User: The target is an alpha-isopropylmalate synthase regulatory domain-containing protein from Thiotrichales: MVFVEKDQVLFREMPNPSQTKEALEDLFGANYNDDLIAKVQSCIERFLAKGRAIHISDLQDIVQDAMEMIDVTHSDILKVVSFKVTTGQDKIADAEVTVELNGQLYYASNRGVGPVDAIIQALCKACPSEIQYQLTDYKVQIRGQGADAVVYVEMKLIKGSQNSVGKAVSPDIIQASVEAFIDAYNIAHPA

The starting design is a 64-residue minibinder: MKPKMRVVEDGFTVYVAEDGILLYVEYPDGKKTDKEFPAPPESDEELLRDVLNVIAILRERERR

Structure prediction before any mutation:
């Protein structure tokens, strides 16, 4: 009899950070920093919110990409509270976003030629900075198979002579783009 | 001063004081005014909605 081994489900409900850390350590070894755990947690939450359970193969893809993106501890002082993007056929995209920095909330909205353009411009307007950030590189990669594929986003932000590269993984390209922006911002503004 | 919230919409910039009641409003043309809510909102979500409503009202008044 031919036995077909299915990809094992790890999480059907949101794990806490300790459970996530233990799963990563059990499956892939030790030495995962808090920044990596936080990125993996955000991805798990989004997968589960879309009605998808987390399989071992999902976690492997998420962890591998996250490990390649960041090895340096930095302060995560900018956080996304909420965002909304509206787009459609033959429609200019609209975006609104609320971020939090040092206990303060910042809201802005903007239009864009597409949903990513709209949300990135809204983020730039919302962020408390006198010098405008500019997006100079935006890289998107679909990873994984079929309907369970995830989106890897890498973006480069420039502020004057400084630049930073932010990275994120999500099943949602808009979510991944927002997280990559936040990552780049926080790298440029360490605590 | 450290505001609780800053809202940028329709060319307005509104800073909300830490008590959630006092608003510092900057108009698109640079005019600055103060406004007050009668009571603190119950949540940050309600505060944002209320501030956006204030901006909508002020925008309408400026069109007249």
């Amino acid at each position: 009899m031919v036995f077909v081994e299915k990809d094992q489900v790890l999480f059907r409900e949101m794990p806490n950070p300790s459970q996530t850390k233990e799963a990563l350590e059990d499956l892939f070894g030790a030495n995962y920093n808090d920044d990596l755990i936080a990125k993996v947690q955000s991805c798990i939450e989004r997968f589960l919110a879309k009605g998808r359970a987390i399989h071992i193969s999902d976690l492997q893809d998420i962890v591998q990409d996250a490990m390649e993106m960041i090895d340096v501890t930095h302060s995560d002082i900018l956080k996304v509270v909420s965002f909304k993007v509206t787009t459609g056929q033959d429609k200019i995209a609209d975006a609104e976003v609320t971020v939090e920095l040092n206990g303060q909330l910042y809201y802005a909205s903007n239009r864009g030629v597409g949903p990513v353009d709209a949300i990135i411009q809204a983020l730039c307007k919302a962020c408390p900075s006198e010098i405008q950030y500019q997006l100079t590189d935006y890289k998107v990669q679909i990873r994984g198979q079929g309907a369970d594929a995830v989106v890897y986003v890498e973006m480069k932000l420039i502020k004057g002579s400084q630049n930073s590269v932010g990275k994120a993984v999500s099943p949602d390209i808009i979510q991944a783009s927002v997280e990559a922006f936040i990552d780049a911002y926080n790298i440029a503004h360490p605590a | 001063m450290k505001p609780k919230m800053r809202v940028v919409e329709d060319g307005f910039t509104v800073y909300v004081a830490e008590d959630g009641i006092l608003l510092y409003v900057e108009y698109p043309d640079g005019k600055k005014t103060d406004k007050e809510f009668p009571a603190p909102p119950e949540s940050d979500e309600e505060l944002l909605r209320d501030v956006l409503n204030v901006i909508a009202i002020l925008r309408e008044r400026e069109r007249r």

Where do they meet?

Expert: The binder's first strand pairs with a target strand, through backbone hydrogen bonds from binder K4, R6 and V8 to target L105 and Y107. The binder's first helix also rests against those two side chains, while binder R6 reaches K125 and A126 in a target helix. All structures and binding effects here come from evaluating computer-modelled interfaces, not from measurements. Each round is compared with the baseline, the best design so far.

User: What do the binder substitutions R6->E and L48->H do?

Expert: The pair ranks lower. In the baseline, R6 lies against target Y106 and hydrogen-bonds to the target helix backbone, while L48, on the binder helix, touches target Y107. The variant has no reliable pose. Glutamate cannot donate arginine's hydrogen bonds and histidine is more polar than leucine, so either could be responsible.

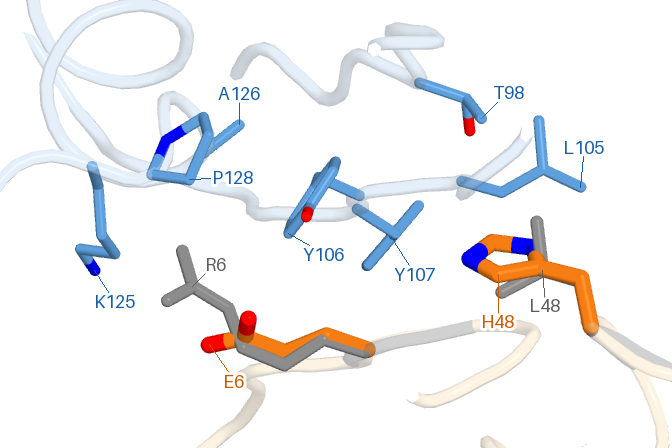
R6->E and L48->H are overlaid on the baseline pose, with old side chains gray, new ones orange and target residues, including Y106, Y107 and A126, blue. In every panel, a dashed line is a polar contact in that particular model; the text counts only contacts that most of the models share.

User: What about V7->W?

Expert: Predicted affinity decreases. Binder V7 sits on the pairing strand against target Y107. Tryptophan may be too bulky there, though it yields no dependable model to check.

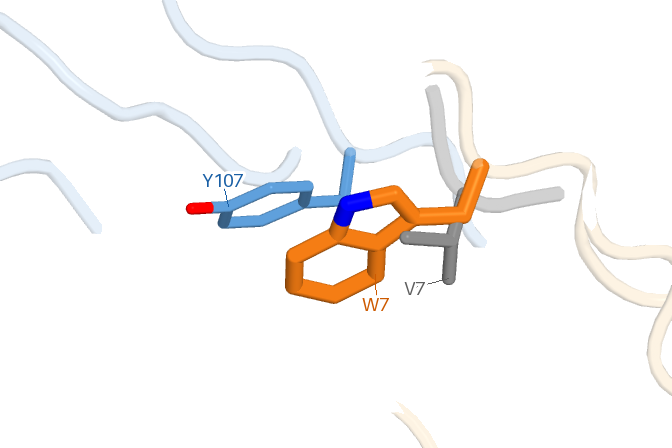
V7->W is placed on the baseline pose beside target Y107.

User: And L48->F?

Expert: It is predicted to bind worse, and its placement is uncertain. A rigid aromatic ring may fit against target Y107 less well than leucine's branched chain.

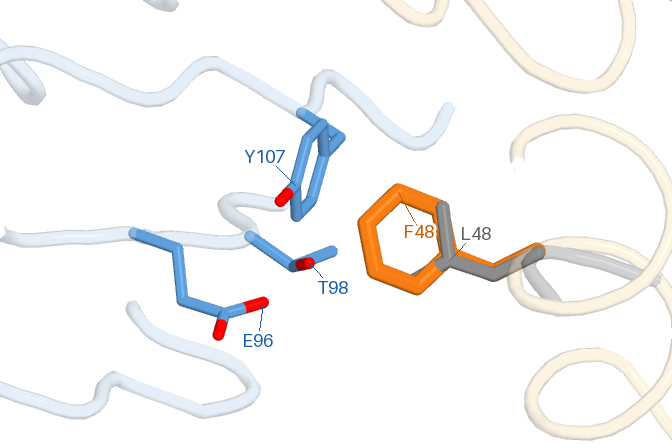
L48->F is superimposed on the baseline near target E96, T98 and Y107.

User: How does E9->P fare?

Expert: The predicted effect is negative, with no clear binding mode. Proline removes the side chain that hydrogen-bonds to target S109 and could also distort the binder strand.

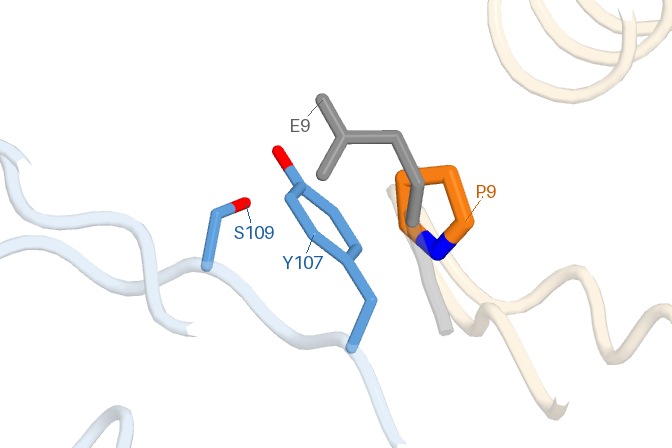
E9->P appears on the baseline pose with target Y107 and S109.

User: What happens with M5->W?

Expert: This substitution is predicted to be deleterious. On the binder strand, flexible M5 nestles against target L105. A large indole may not fit, but the variant's pose is too uncertain to tell.

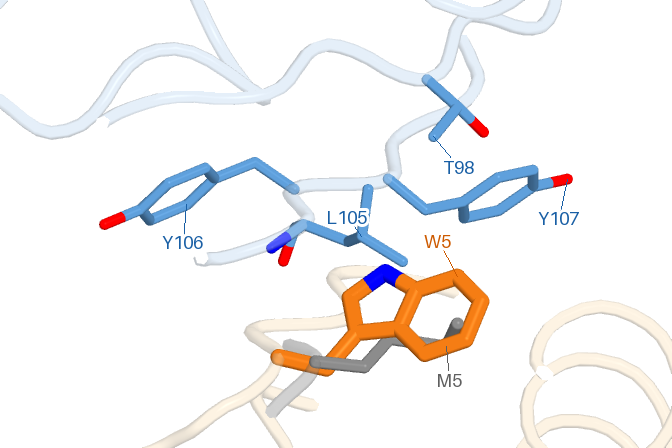
M5->W is shown near target L105, Y106 and Y107.

User: And K4->R together with R6->K?

Expert: That combination ranks lower. Both strand positions keep their charge, yet no convincing complex emerges. Binder K4 bonds through its backbone, whereas R6 also uses its side chain, so losing arginine's reach to the target helix is a plausible cause, although this round cannot isolate it.

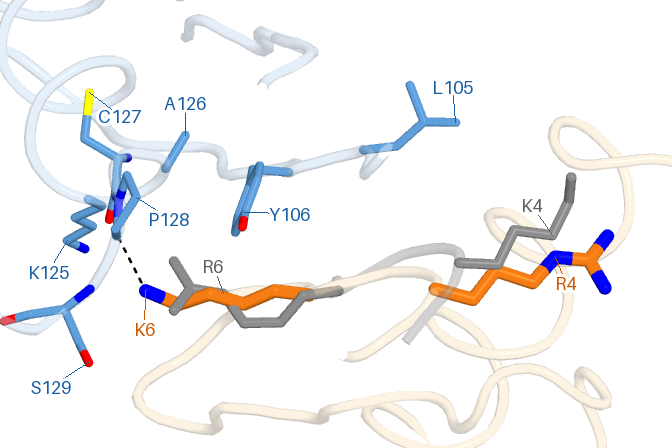
K4->R and R6->K are shown with target L105, Y106, K125 and A126.

User: What does V7->R do?

Expert: It is predicted to bind worse, without a settled pose. Like tryptophan, arginine is much larger than valine, suggesting that the space beside target Y107 suits a compact side chain.

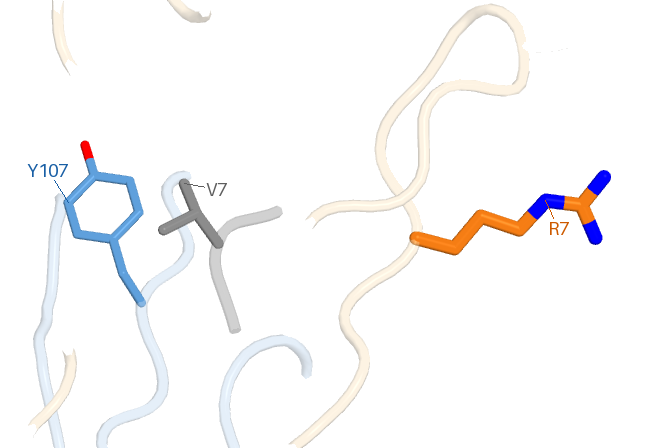
V7->R is overlaid on the baseline next to target Y107.

User: How about D44->N with L48->H?

Expert: Predicted affinity decreases. These binder helix positions originally touch target L105 and Y107 respectively, and the new contacts cannot be reliably modelled. Both pairs containing L48->H rank lower, which casts suspicion on histidine without proving it responsible.

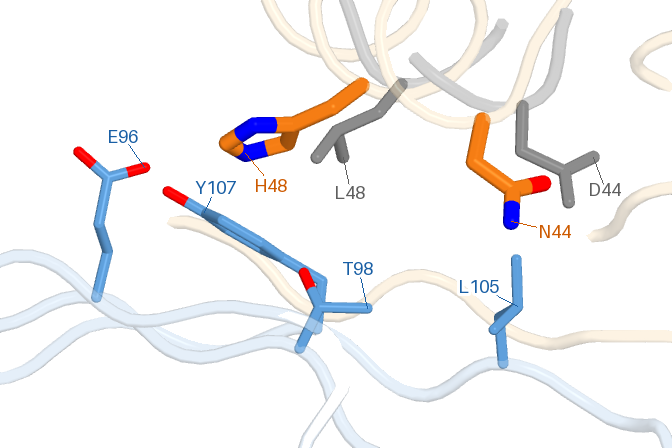
D44->N and L48->H are laid on the baseline pose near target L105 and Y107.

User: And L48->K?

Expert: The predicted effect is negative. Lysine puts a charge where leucine makes a nonpolar contact with target Y107, and no trustworthy pose results. Taken with phenylalanine, this suggests that both shape and hydrophobicity matter here.

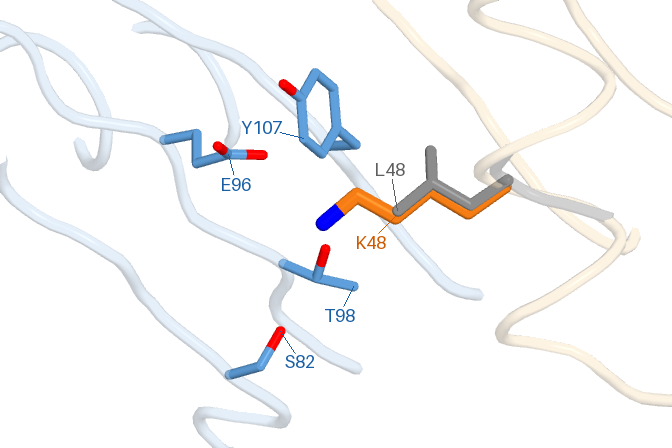
L48->K is set on the baseline pose among target E96, T98 and Y107.

User: What about P3->F?

Expert: It ranks higher and becomes the baseline. Proline in this binder loop only grazes target Q104. Phenylalanine lies against target Q104 and Y106, and its backbone hydrogen-bonds to Q104. The ring and the added bond probably extend the interface beyond the paired strands.

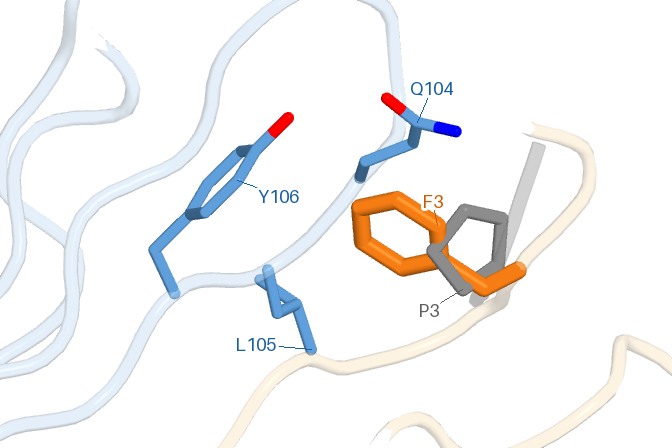
P3->F is shown beside target Q104, L105 and Y106.

User: How does M5->E fare?

Expert: Predicted affinity decreases sharply, and the binder cannot be placed with confidence. Methionine offers target L105 a nonpolar partner, whereas a carboxylate would probably be costly to bury against that leucine.

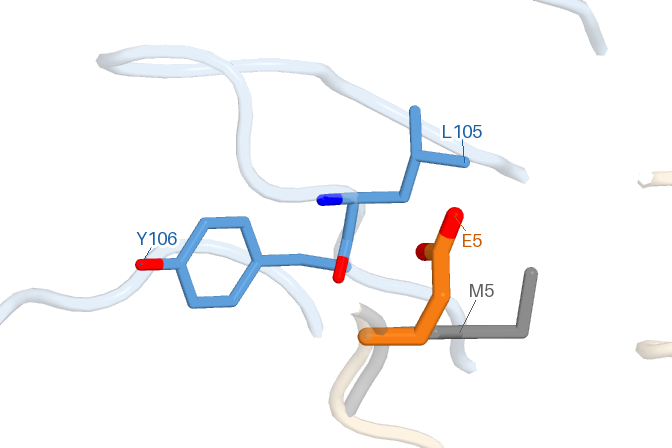
M5->E is superimposed on the baseline near target L105 and Y106.

User: What do F3->M and K4->M do?

Expert: Together they are predicted to be deleterious. The backbone hydrogen bonds to target Q104 and L105 survive, but binder M3 lacks the ring's packing against target Q104 and Y106. That loss is a likely cause, though removing the charge at binder position 4 may contribute.

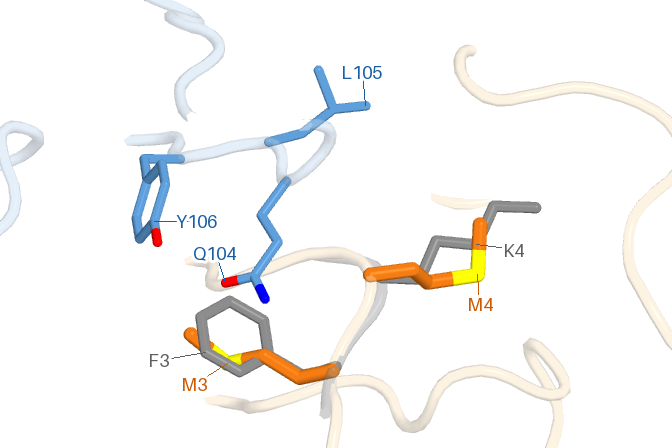
F3->M and K4->M appear with target Q104, L105 and Y106.

User: And K4->R with D44->N?

Expert: The pair is predicted to bind better, and both substitutions join F3 in the baseline. Binder R4 keeps the backbone bond to target L105, and N44 touches that leucine as aspartate does, so the contacts do not explain the gain. Neither can be credited alone, but the result points toward R6->K and L48->H as the liabilities in their earlier pairings.

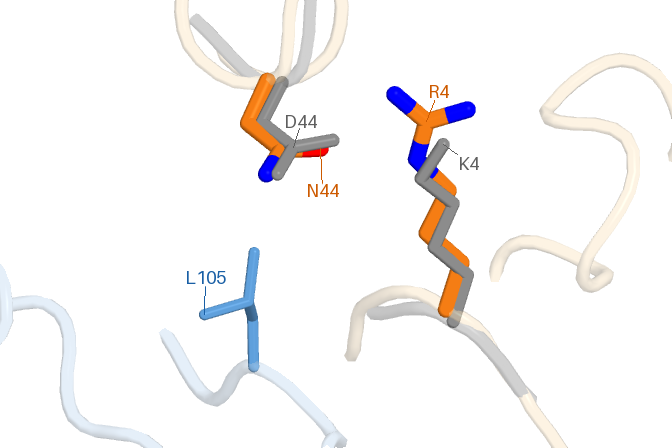
K4->R and D44->N are shown around target L105.

User: What happens with F37->L?

Expert: It is predicted to be neutral, so the baseline keeps F37. Neither side chain in this binder loop makes lasting contact with the target, which may explain the tolerance.

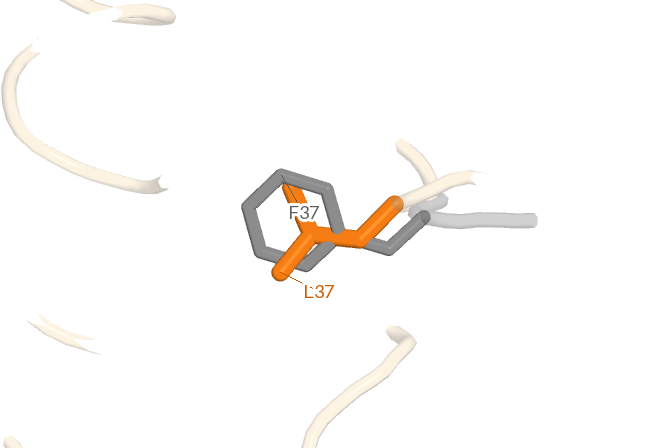
F37->L is shown with no target residue near enough to draw.

User: How about L48->M with L52->F?

Expert: This variant ranks far lower. Both binder helix positions touch target Y107 before and after, so no lost contact accounts for it. The two leucines may simply match the ring's shape better, though their contributions cannot be separated here.

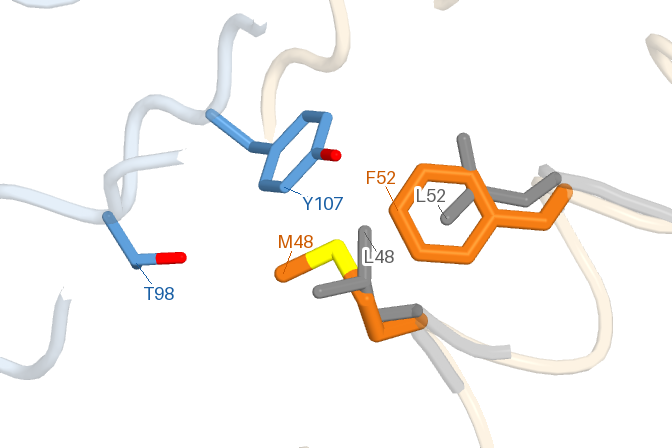
L48->M and L52->F appear beside target T98 and Y107.

User: What does I57->E do?

Expert: Predicted affinity increases, and E57 is carried into the baseline. This binder helix position has no consistent target contact with either residue. An effect on the helix or on overall charge is conceivable, but the contacts offer no explanation.

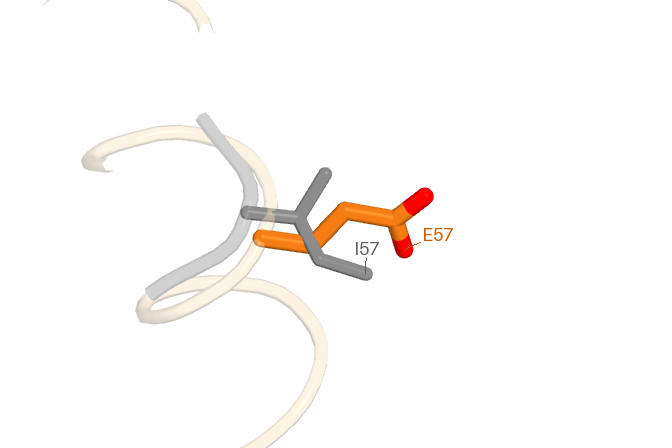
I57->E is shown with no target residue within drawing range.

User: And R6->L?

Expert: The predicted effect is strongly negative. Leucine preserves the strand's backbone bonds to target L105 and Y107 and still meets Y106, but loses the hydrogen bond to the backbone of target A126. This suggests that arginine's long, hydrogen-donating side chain provides an anchor that packing cannot replace.

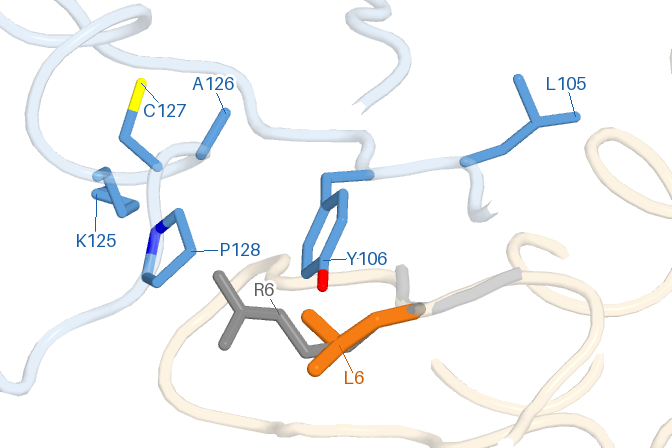
R6->L is shown with target Y106, K125 and A126.

User: What about L52->F alone?

Expert: It ranks lower. Phenylalanine still contacts target Y107 from the binder helix, so poorer fit is only an inference. The drop is smaller than with L48->M included, hinting that methionine adds its own cost, although the baselines differ.

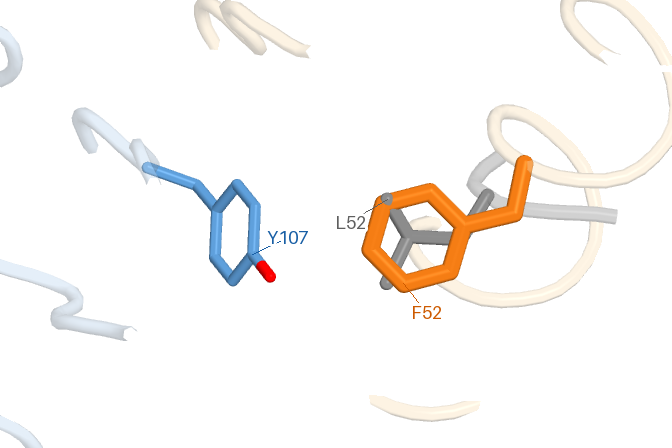
L52->F appears next to target Y107.

User: Which design is best overall?

Expert: The one carrying P3->F, K4->R, D44->N and I57->E, which ranks far higher than the start and has a confidently modelled interface: MKFRMRVVEDGFTVYVAEDGILLYVEYPDGKKTDKEFPAPPESNEELLRDVLNVIAELRERERR

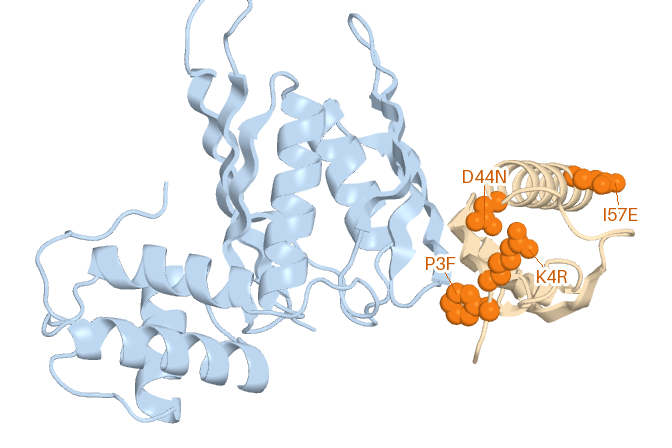
The whole final complex shows the target in pale blue and the binder in pale orange, with the substituted side chains as orange spheres.

User: What does this target want from a binder?

Expert: The predictions favor a strand whose backbone pairs with target L105 and Y107 through binder positions 4, 6 and 8. Along it, they favor arginine at 6 to reach the target helix and glutamate at 9 to bond with target S109, although only proline is tried there. Just before the strand, phenylalanine at 3 covers target Q104 and Y106.

Nonpolar side chains of moderate size appear to suit the rest: binder M5 against target L105, and binder V7, L48 and L52 around target Y107. Binder R4 and N44 are favored as a pair, and E57 without any steady contact.

The predictions argue against larger aromatics at binder positions 5, 7, 48 and 52, against the charged residues tried at 5, 7 and 48, against proline at 9, and against giving up R6.